Researcher: Which surface does this nanobody cover on its target, the addiction module toxin RelE from Methanobrevibacter?

The target is: MKKYKIQIIRKYKNYLDDLKKSNLSLQNQLCDKIKEIQKNPYKSKFKTIKNTDGCRRARSGDYRIIYFVERETIFITKIDLRKNIYKSNSNVKNFNNNIT

The starting binder is: EVQVVESGGGLVQPGGSLRLSCAASGFTFGDIEFNMGWYRQAPGNQHERVAIILSDGSTHYPDSVKGRFTISRDNAKNTGYLQMNSLKSEDTAVYYCAAKVFGDYVYTYWGQGTQVTVSS

Co-folded model of the target and the binder:
Amino acid sequence: MKKYKIQIIRKYKNYLDDLKKSNLSLQNQLCDKIKEIQKNPYKSKFKTIKNTDGCRRARSGDYRIIYFVERETIFITKIDLRKNIYKSNSNVKNFNNNIT
Amino acid sequence: EVQVVESGGGLVQPGGSLRLSCAASGFTFGDIEFNMGWYRQAPGNQHERVAIILSDGSTHYPDSVKGRFTISRDNAKNTGYLQMNSLKSEDTAVYYCAAKVFGDYVYTYWGQGTQVTVSS
């Protein structure tokens, strides 16, 4: 039986810890999705993200959770609001370094 | 723009030691989380990972180098290291460092490689 360790990047570990105080229902929702990822990080509903060397995404309500697997550890690297109706595109070109 | 650059390769006798360096630019150790690994490729062989240090500081090595190679990093110098001791002729290869940087997006950045030759 393959057992995965979860490691959450410090920024998002702090975010989840803060949710215990401010929105326990959301904290439980996100943690439950992380447990689902831990059981099988390769389920087909957890879509791969192209050009990210094995990163995948899972949906949890209005949120997405970005992770990848290295050895027997799942690294949770981002927890993000899926919907952003008014978010302007502020991306810088550093993600396109391989094009220049 | 993120780059990693290897140095410290060279010619060494069996039983000798070398320390490889992986100087990083475009991100700062301590400010952003990353995994860093060292890989090697000898002619006619596939790439082999010989060391990895994870963002939590834990390290992992294959049996072929365990006890002889040590990966580390120095936040003050923005540099990762591979200490190679008790070198054998089988360790002869081009060594590459790679950093998987956990920014707004996760990317792996590879160095150019540095030659290590173990020969009497």

Modeller: The modelled site spans several strands and their neighbouring helices and loops. All structures and outcomes here are computed rather than measured, with changes in binding inferred from how a structure predictor scores each variant's interface. Numbering runs sequentially along each chain, without an antibody scheme.

Researcher: Each step mutates the best binder so far, the reference. What comes of phenylalanine 102 to serine, tyrosine 105 to arginine and tyrosine 107 to tryptophan, all in CDR3?

Modeller: The starting binder has no reliable placement, so its contacts are unknown. This variant is inferior by the score, and cannot be placed either.

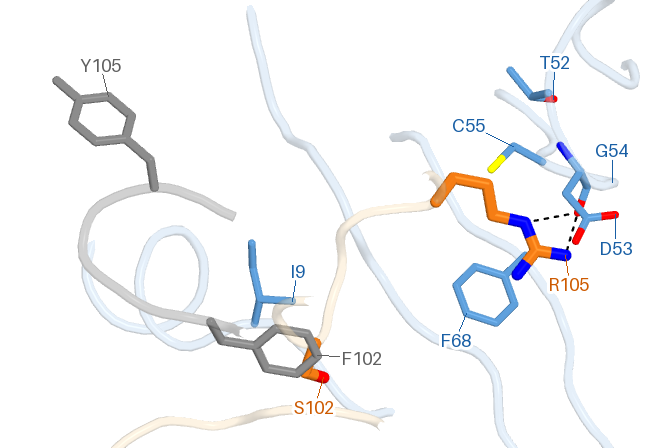
Tyrosine 105 to arginine and phenylalanine 102 to serine, old side chains gray and new orange, with target Ile9, Thr52 and Phe68 in blue. Here and below, any dashes link polar atoms that lie close in one sampled model; only those that persist from model to model count as bonds in the text.

Researcher: And isoleucine 52 to valine in CDR2, with lysine 100 to arginine and tyrosine 105 to phenylalanine in CDR3?

Modeller: Though conservative, together they are expected to reduce affinity. No dependable structure shows why.

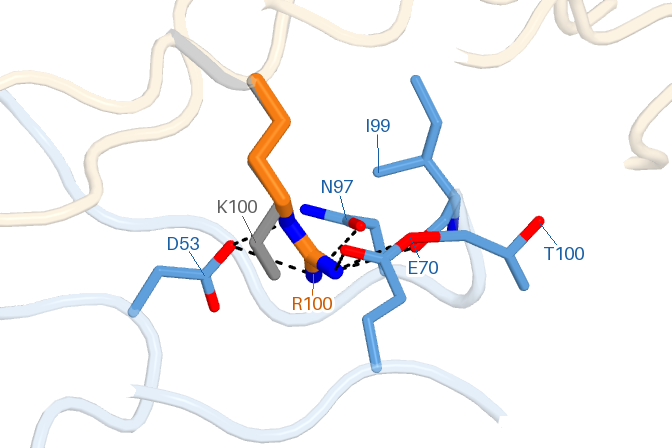
Lysine 100 to arginine, with target Asp53 and Glu70.

Researcher: What about leucine 54 to valine in CDR2 and lysine 100 to glutamate?

Modeller: Shortening one side chain and reversing the other's charge gives an inferior score, with the contacts still unresolved.

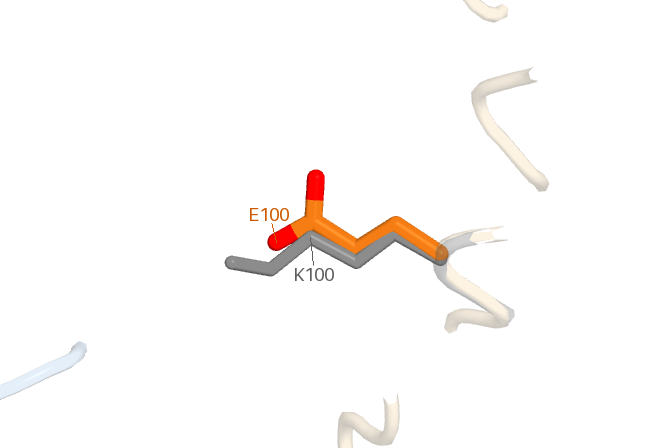
Lysine 100 to glutamate, with no target residue near enough to draw.

Researcher: Lysine 100 to valine, with threonine 108 to tyrosine?

Modeller: CDR3 loses a charge and gains a ring. Predicted affinity falls, and the binder's position stays uncertain.

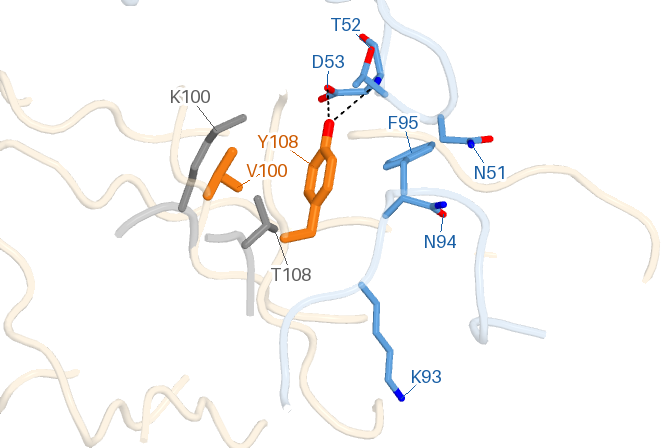
Threonine 108 to tyrosine and lysine 100 to valine, with target Asp53 and Phe95.

Researcher: How about glutamate 33 to isoleucine in CDR1, phenylalanine 102 to tyrosine and tyrosine 107 to arginine?

Modeller: This more positively charged binder is inferior by the score, with no trustworthy contacts to interpret.

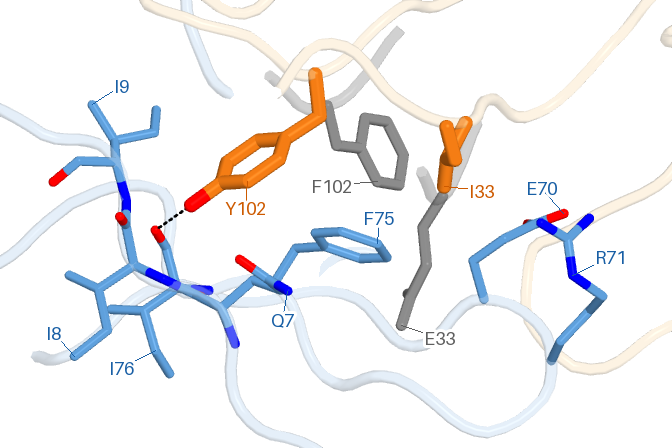
Phenylalanine 102 to tyrosine and glutamate 33 to isoleucine, with target Ile9 and Phe75.

Researcher: Glutamate 33 to valine, plus histidine 60 to glutamate in CDR2?

Modeller: Moving an acidic group between loops leaves expected affinity about level and the placement unsettled. The reference stays.

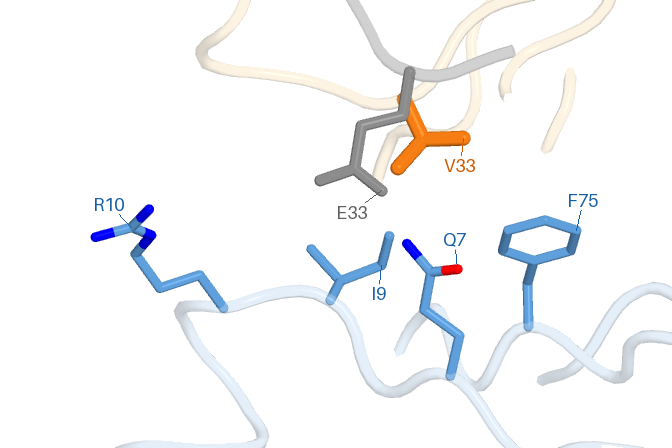
Glutamate 33 to valine, with target Ile9 and Arg10.

Researcher: And glutamate 33 to alanine, leucine 54 to valine and tyrosine 107 to arginine?

Modeller: That set is expected to reduce affinity, for reasons the uncertain structure cannot supply. The starting binder remains the reference.

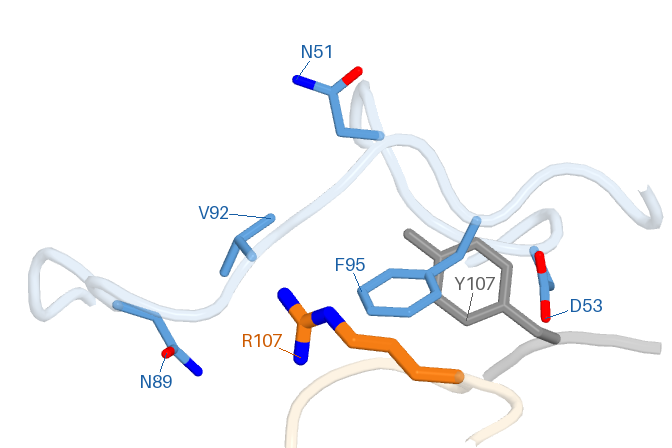
Tyrosine 107 to arginine, with target Asp53 and Phe95.

Researcher: What of leucine 54 to aspartate, tyrosine 105 to phenylalanine and valine 106 to proline?

Modeller: The variant is superior by the score and becomes the reference, now with a well-defined placement. Binder Asp54 forms a salt bridge with target Arg71 and rests against Phe75. Binder Phe105 nestles among target Ile49, Thr52, Ile66 and Tyr86, while Pro106 meets target Cys55, Phe68 and Thr77. Charge pairing and hydrophobic packing probably cooperate, and proline may stiffen CDR3, but no single mutation can take the credit.

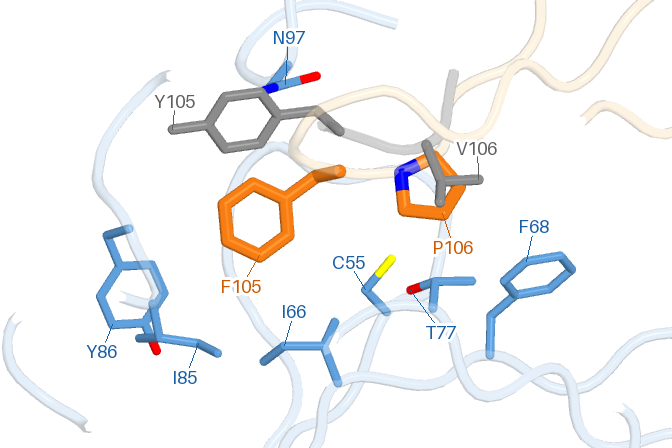
Tyrosine 105 to phenylalanine and valine 106 to proline, with target Ile66, Phe68 and Tyr86.

Researcher: From there, aspartate 56 to asparagine, valine 101 to leucine and glycine 103 to arginine?

Modeller: In CDR2, Asp56 pairs with target Lys5 and lies against Gln7. In CDR3, Val101 has no stable contact and Gly103 grazes target Val92. A large drop in affinity is expected, and the placement becomes unreliable. Losing the salt bridge may matter, as may crowding from arginine.

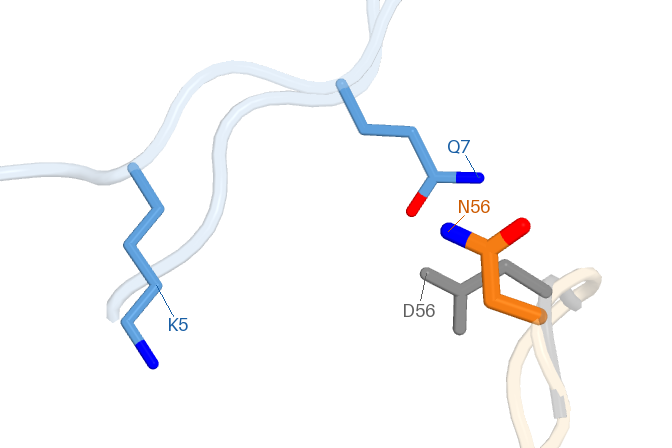
Aspartate 56 to asparagine, with target Lys5 and Gln7.

Researcher: Glutamate 33 to asparagine, with aspartate 56 to isoleucine?

Modeller: Binder Glu33 touches target Ile9 and hydrogen-bonds to the Arg10 backbone, while Asp56 holds target Lys5. The result is far inferior by the score, with no clear binding mode. Removing two acids beside basic target residues is a plausible cause.

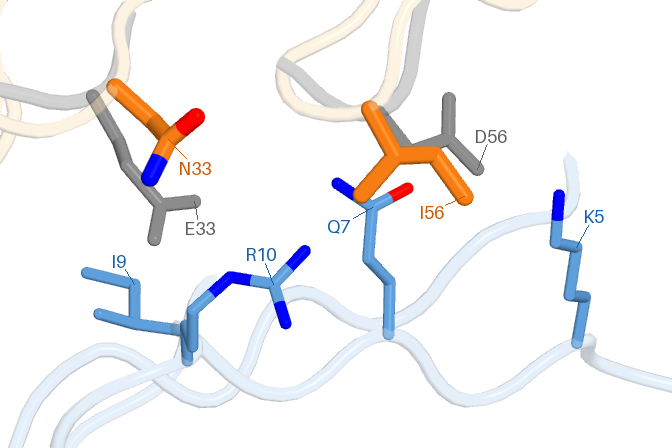
Glutamate 33 to asparagine and aspartate 56 to isoleucine, with target Lys5 and Arg10.

Researcher: What about serine 55 to glutamate, lysine 100 to glutamate and glycine 103 to lysine?

Modeller: Binder Ser55 hydrogen-bonds to target Gln7, Lys100 forms salt bridges with target Asp53 and Glu70, and Gly103 skims target Val92. These mutations are expected to reduce affinity sharply. The new contacts are uncertain, but Glu100 would probably repel the acids that lysine attracts.

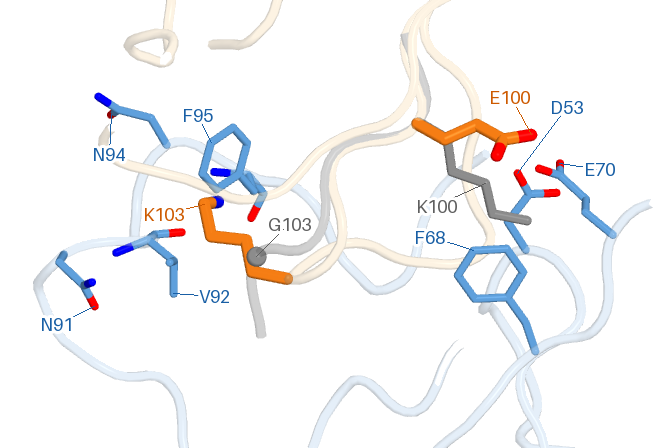
Lysine 100 to glutamate and glycine 103 to lysine, with target Asp53, Glu70 and Val92.

Researcher: And aspartate 54 to leucine with histidine 60 to aspartate?

Modeller: Both face target Arg71, Asp54 through its salt bridge and His60 only marginally. By the score this step is far inferior, and the defined placement disappears. That suggests the bridge matters, although the second mutation prevents a clean test.

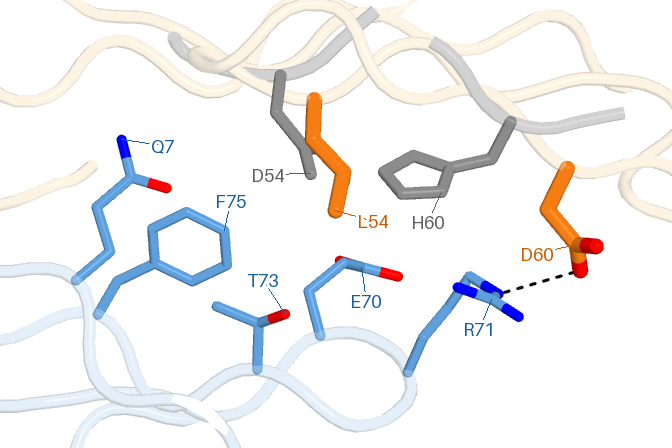
Aspartate 54 to leucine and histidine 60 to aspartate, with target Arg71 and Phe75.

Researcher: Phenylalanine 105 to tyrosine and tyrosine 107 to lysine?

Modeller: Binder Phe105 occupies the patch around target Ile66, and Tyr107 leans on target Phe95. The pair is expected to enhance affinity and is carried forward. The binder shifts: Tyr105 keeps target Ile49, Thr52 and Ile66 but loses Tyr86, Lys107 just reaches target Asp53, and binder Asp104 leaves target Ser88. These contacts don't readily explain the gain.

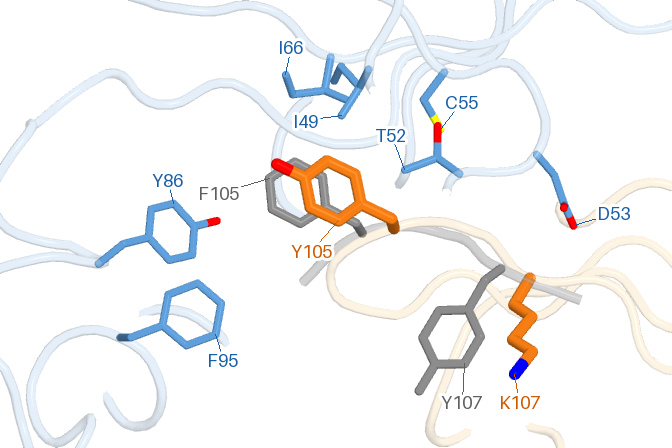
Phenylalanine 105 to tyrosine and tyrosine 107 to lysine, with target Asp53, Ile66 and Phe95.

Researcher: What follows from phenylalanine 102 to leucine, glycine 103 to valine and tyrosine 105 to phenylalanine?

Modeller: Binder Phe102 lies against target Ile9, Phe68, Phe75 and Thr77, Gly103 has no lasting partner, and Tyr105 sits as just described. Superior by the score, this becomes the reference. Leu102 keeps target Ile9 and Phe68, Phe105 meets target Ile66 and Tyr86, and Val103 stays unengaged.

The binder shifts again, settling His60 against target Arg71. Its Asp104 trades a salt bridge with target Lys78 for hydrogen bonds to Tyr12 and Thr77, while its Lys100 loses a hydrogen bond to the target's Asp53 backbone. The benefit may lie in this overall reseating, since both rings at position 105 appear in improving steps.

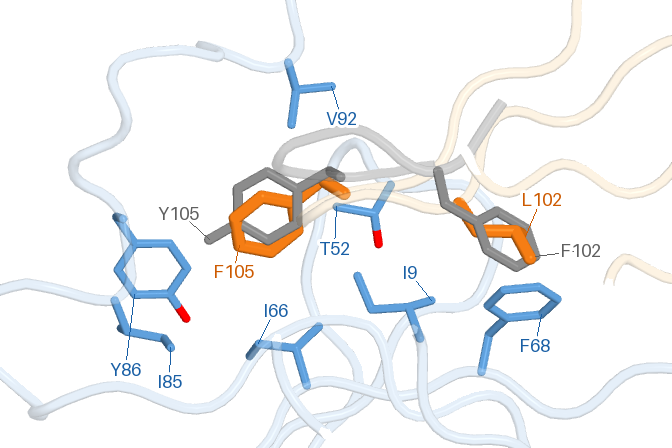
Tyrosine 105 to phenylalanine and phenylalanine 102 to leucine, with target Ile9, Phe68 and Tyr86.

Researcher: Glutamate 33 to aspartate, with tyrosine 109 to phenylalanine?

Modeller: Binder Glu33 contacts target Ile9 and Arg10, whereas Tyr109 in CDR3 has no consistent contact. Enhanced affinity is expected, so both mutations are kept. Asp33 preserves those contacts and adds a salt bridge to target Arg10, which also gains hydrogen bonds to the backbones of binder Gly30 and Asp31. Binder Phe105 picks up target Thr52, and Phe109 stays unengaged. The shorter acid may let CDR1 fit more closely around the arginine, though its effect isn't isolated.

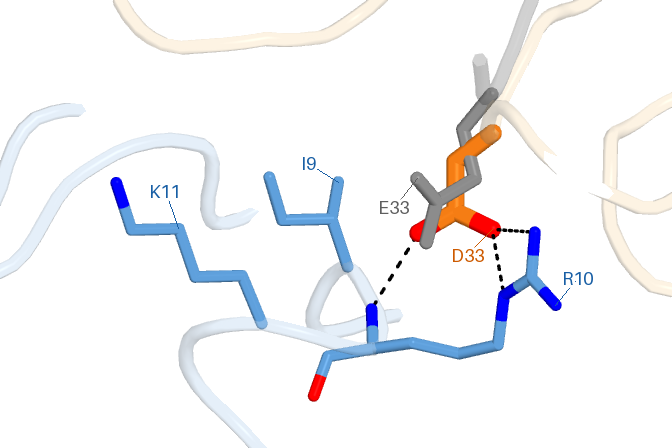
Glutamate 33 to aspartate, with target Ile9, Arg10 and Lys11.

Researcher: How about aspartate 31 to glutamate, aspartate 33 to leucine and lysine 107 to tyrosine?

Modeller: Both aspartates engage target Arg10, and Lys107 brushes target Lys93 and Asn94. The variant scores as far inferior and cannot be placed reliably. Leucine's inability to form the salt bridge is a likely contributor.

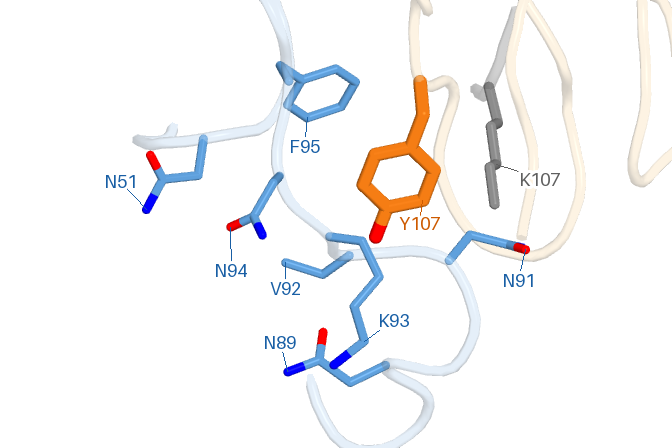
Lysine 107 to tyrosine, with target Lys93, Asn94 and Phe95.

Researcher: Aspartate 33 to glycine, aspartate 54 to glutamate and aspartate 104 to glutamine?

Modeller: Binder Asp33 and Asp54 pair with target Arg10 and Arg71 respectively, and Asp104 bonds to target Tyr12 and Thr77. Expected affinity falls steeply, leaving the geometry unclear. Disturbing three polar anchors together may be too much, even with the charge at 54 retained.

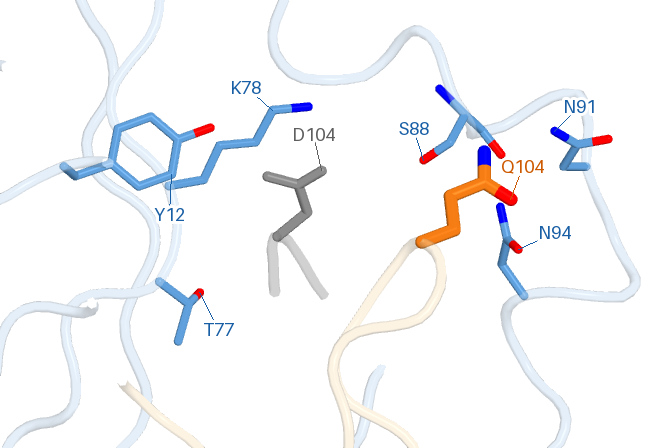
Aspartate 104 to glutamine, with target Tyr12, Thr77 and Lys78.

Researcher: And serine 58 to glycine with threonine 108 to valine?

Modeller: Ser58 in CDR2 lightly touches target Lys5 and Gln7, as Thr108 does target Asp53. This step is inferior by the score. Neither replacement keeps a stable contact, so these peripheral hydroxyls may help, but the evidence is thin.

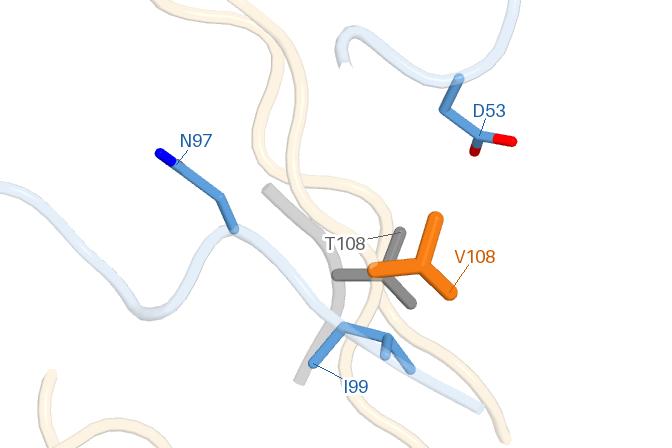
Threonine 108 to valine, with target Asp53, Asn97 and Ile99.

Researcher: What about aspartate 33 to asparagine, aspartate 56 to serine and leucine 102 to tryptophan?

Modeller: The aspartates pair with target Arg10 and Lys5, and Leu102 fits against target Ile9 and Phe68. The combination is expected to reduce affinity greatly, and no dependable placement remains. Two lost charges and a bulky indole could each contribute.

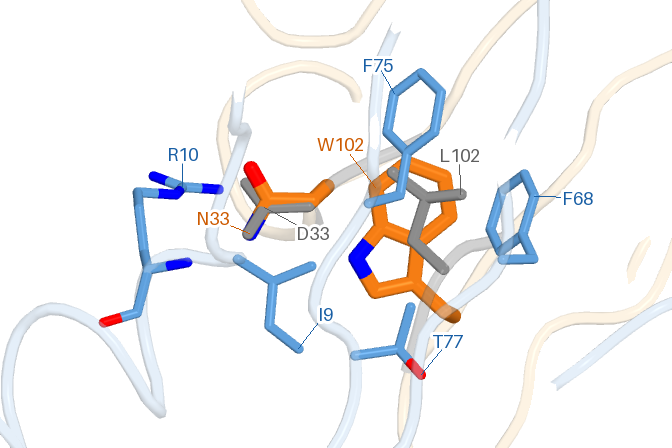
Leucine 102 to tryptophan and aspartate 33 to asparagine, with target Ile9, Arg10 and Phe68.

Researcher: Which design is best overall?

Modeller: The reference carrying Asp33, Asp54, Leu102, Val103, Phe105, Pro106, Lys107 and Phe109. It is far superior to the start by the score, and its interface is confidently predicted.

Its sequence is: EVQVVESGGGLVQPGGSLRLSCAASGFTFGDIDFNMGWYRQAPGNQHERVAIIDSDGSTHYPDSVKGRFTISRDNAKNTGYLQMNSLKSEDTAVYYCAAKVLVDFPKTFWGQGTQVTVSS

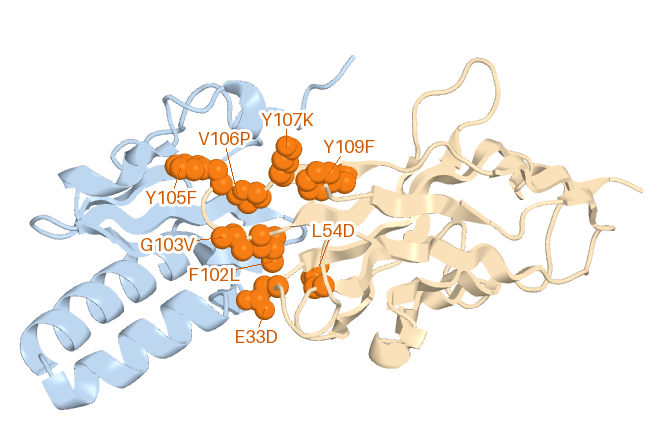
The whole final complex, target pale blue and binder pale orange, with side chains that differ from the start as orange spheres.

Researcher: So what does this target want from a binder?

Modeller: The predictions favor matched charges around a hydrophobic centre. Binder aspartates at 33, 54 and 56 pair with target Arg10, Arg71 and Lys5, and binder Lys100 with target Glu70. Binder Ser55 and Asp104 add hydrogen bonds to target Gln7, Tyr12 and Thr77. In CDR3, leucine at 102, an aromatic ring at 105 and proline at 106 cover target Ile9, Ile66, Phe68 and Tyr86.

They disfavor neutralizing those aspartates, reversing the charge at 100, or introducing tryptophan at 102 or long basic side chains at 103. Because the mutations come in groups, each single-position preference remains an inference.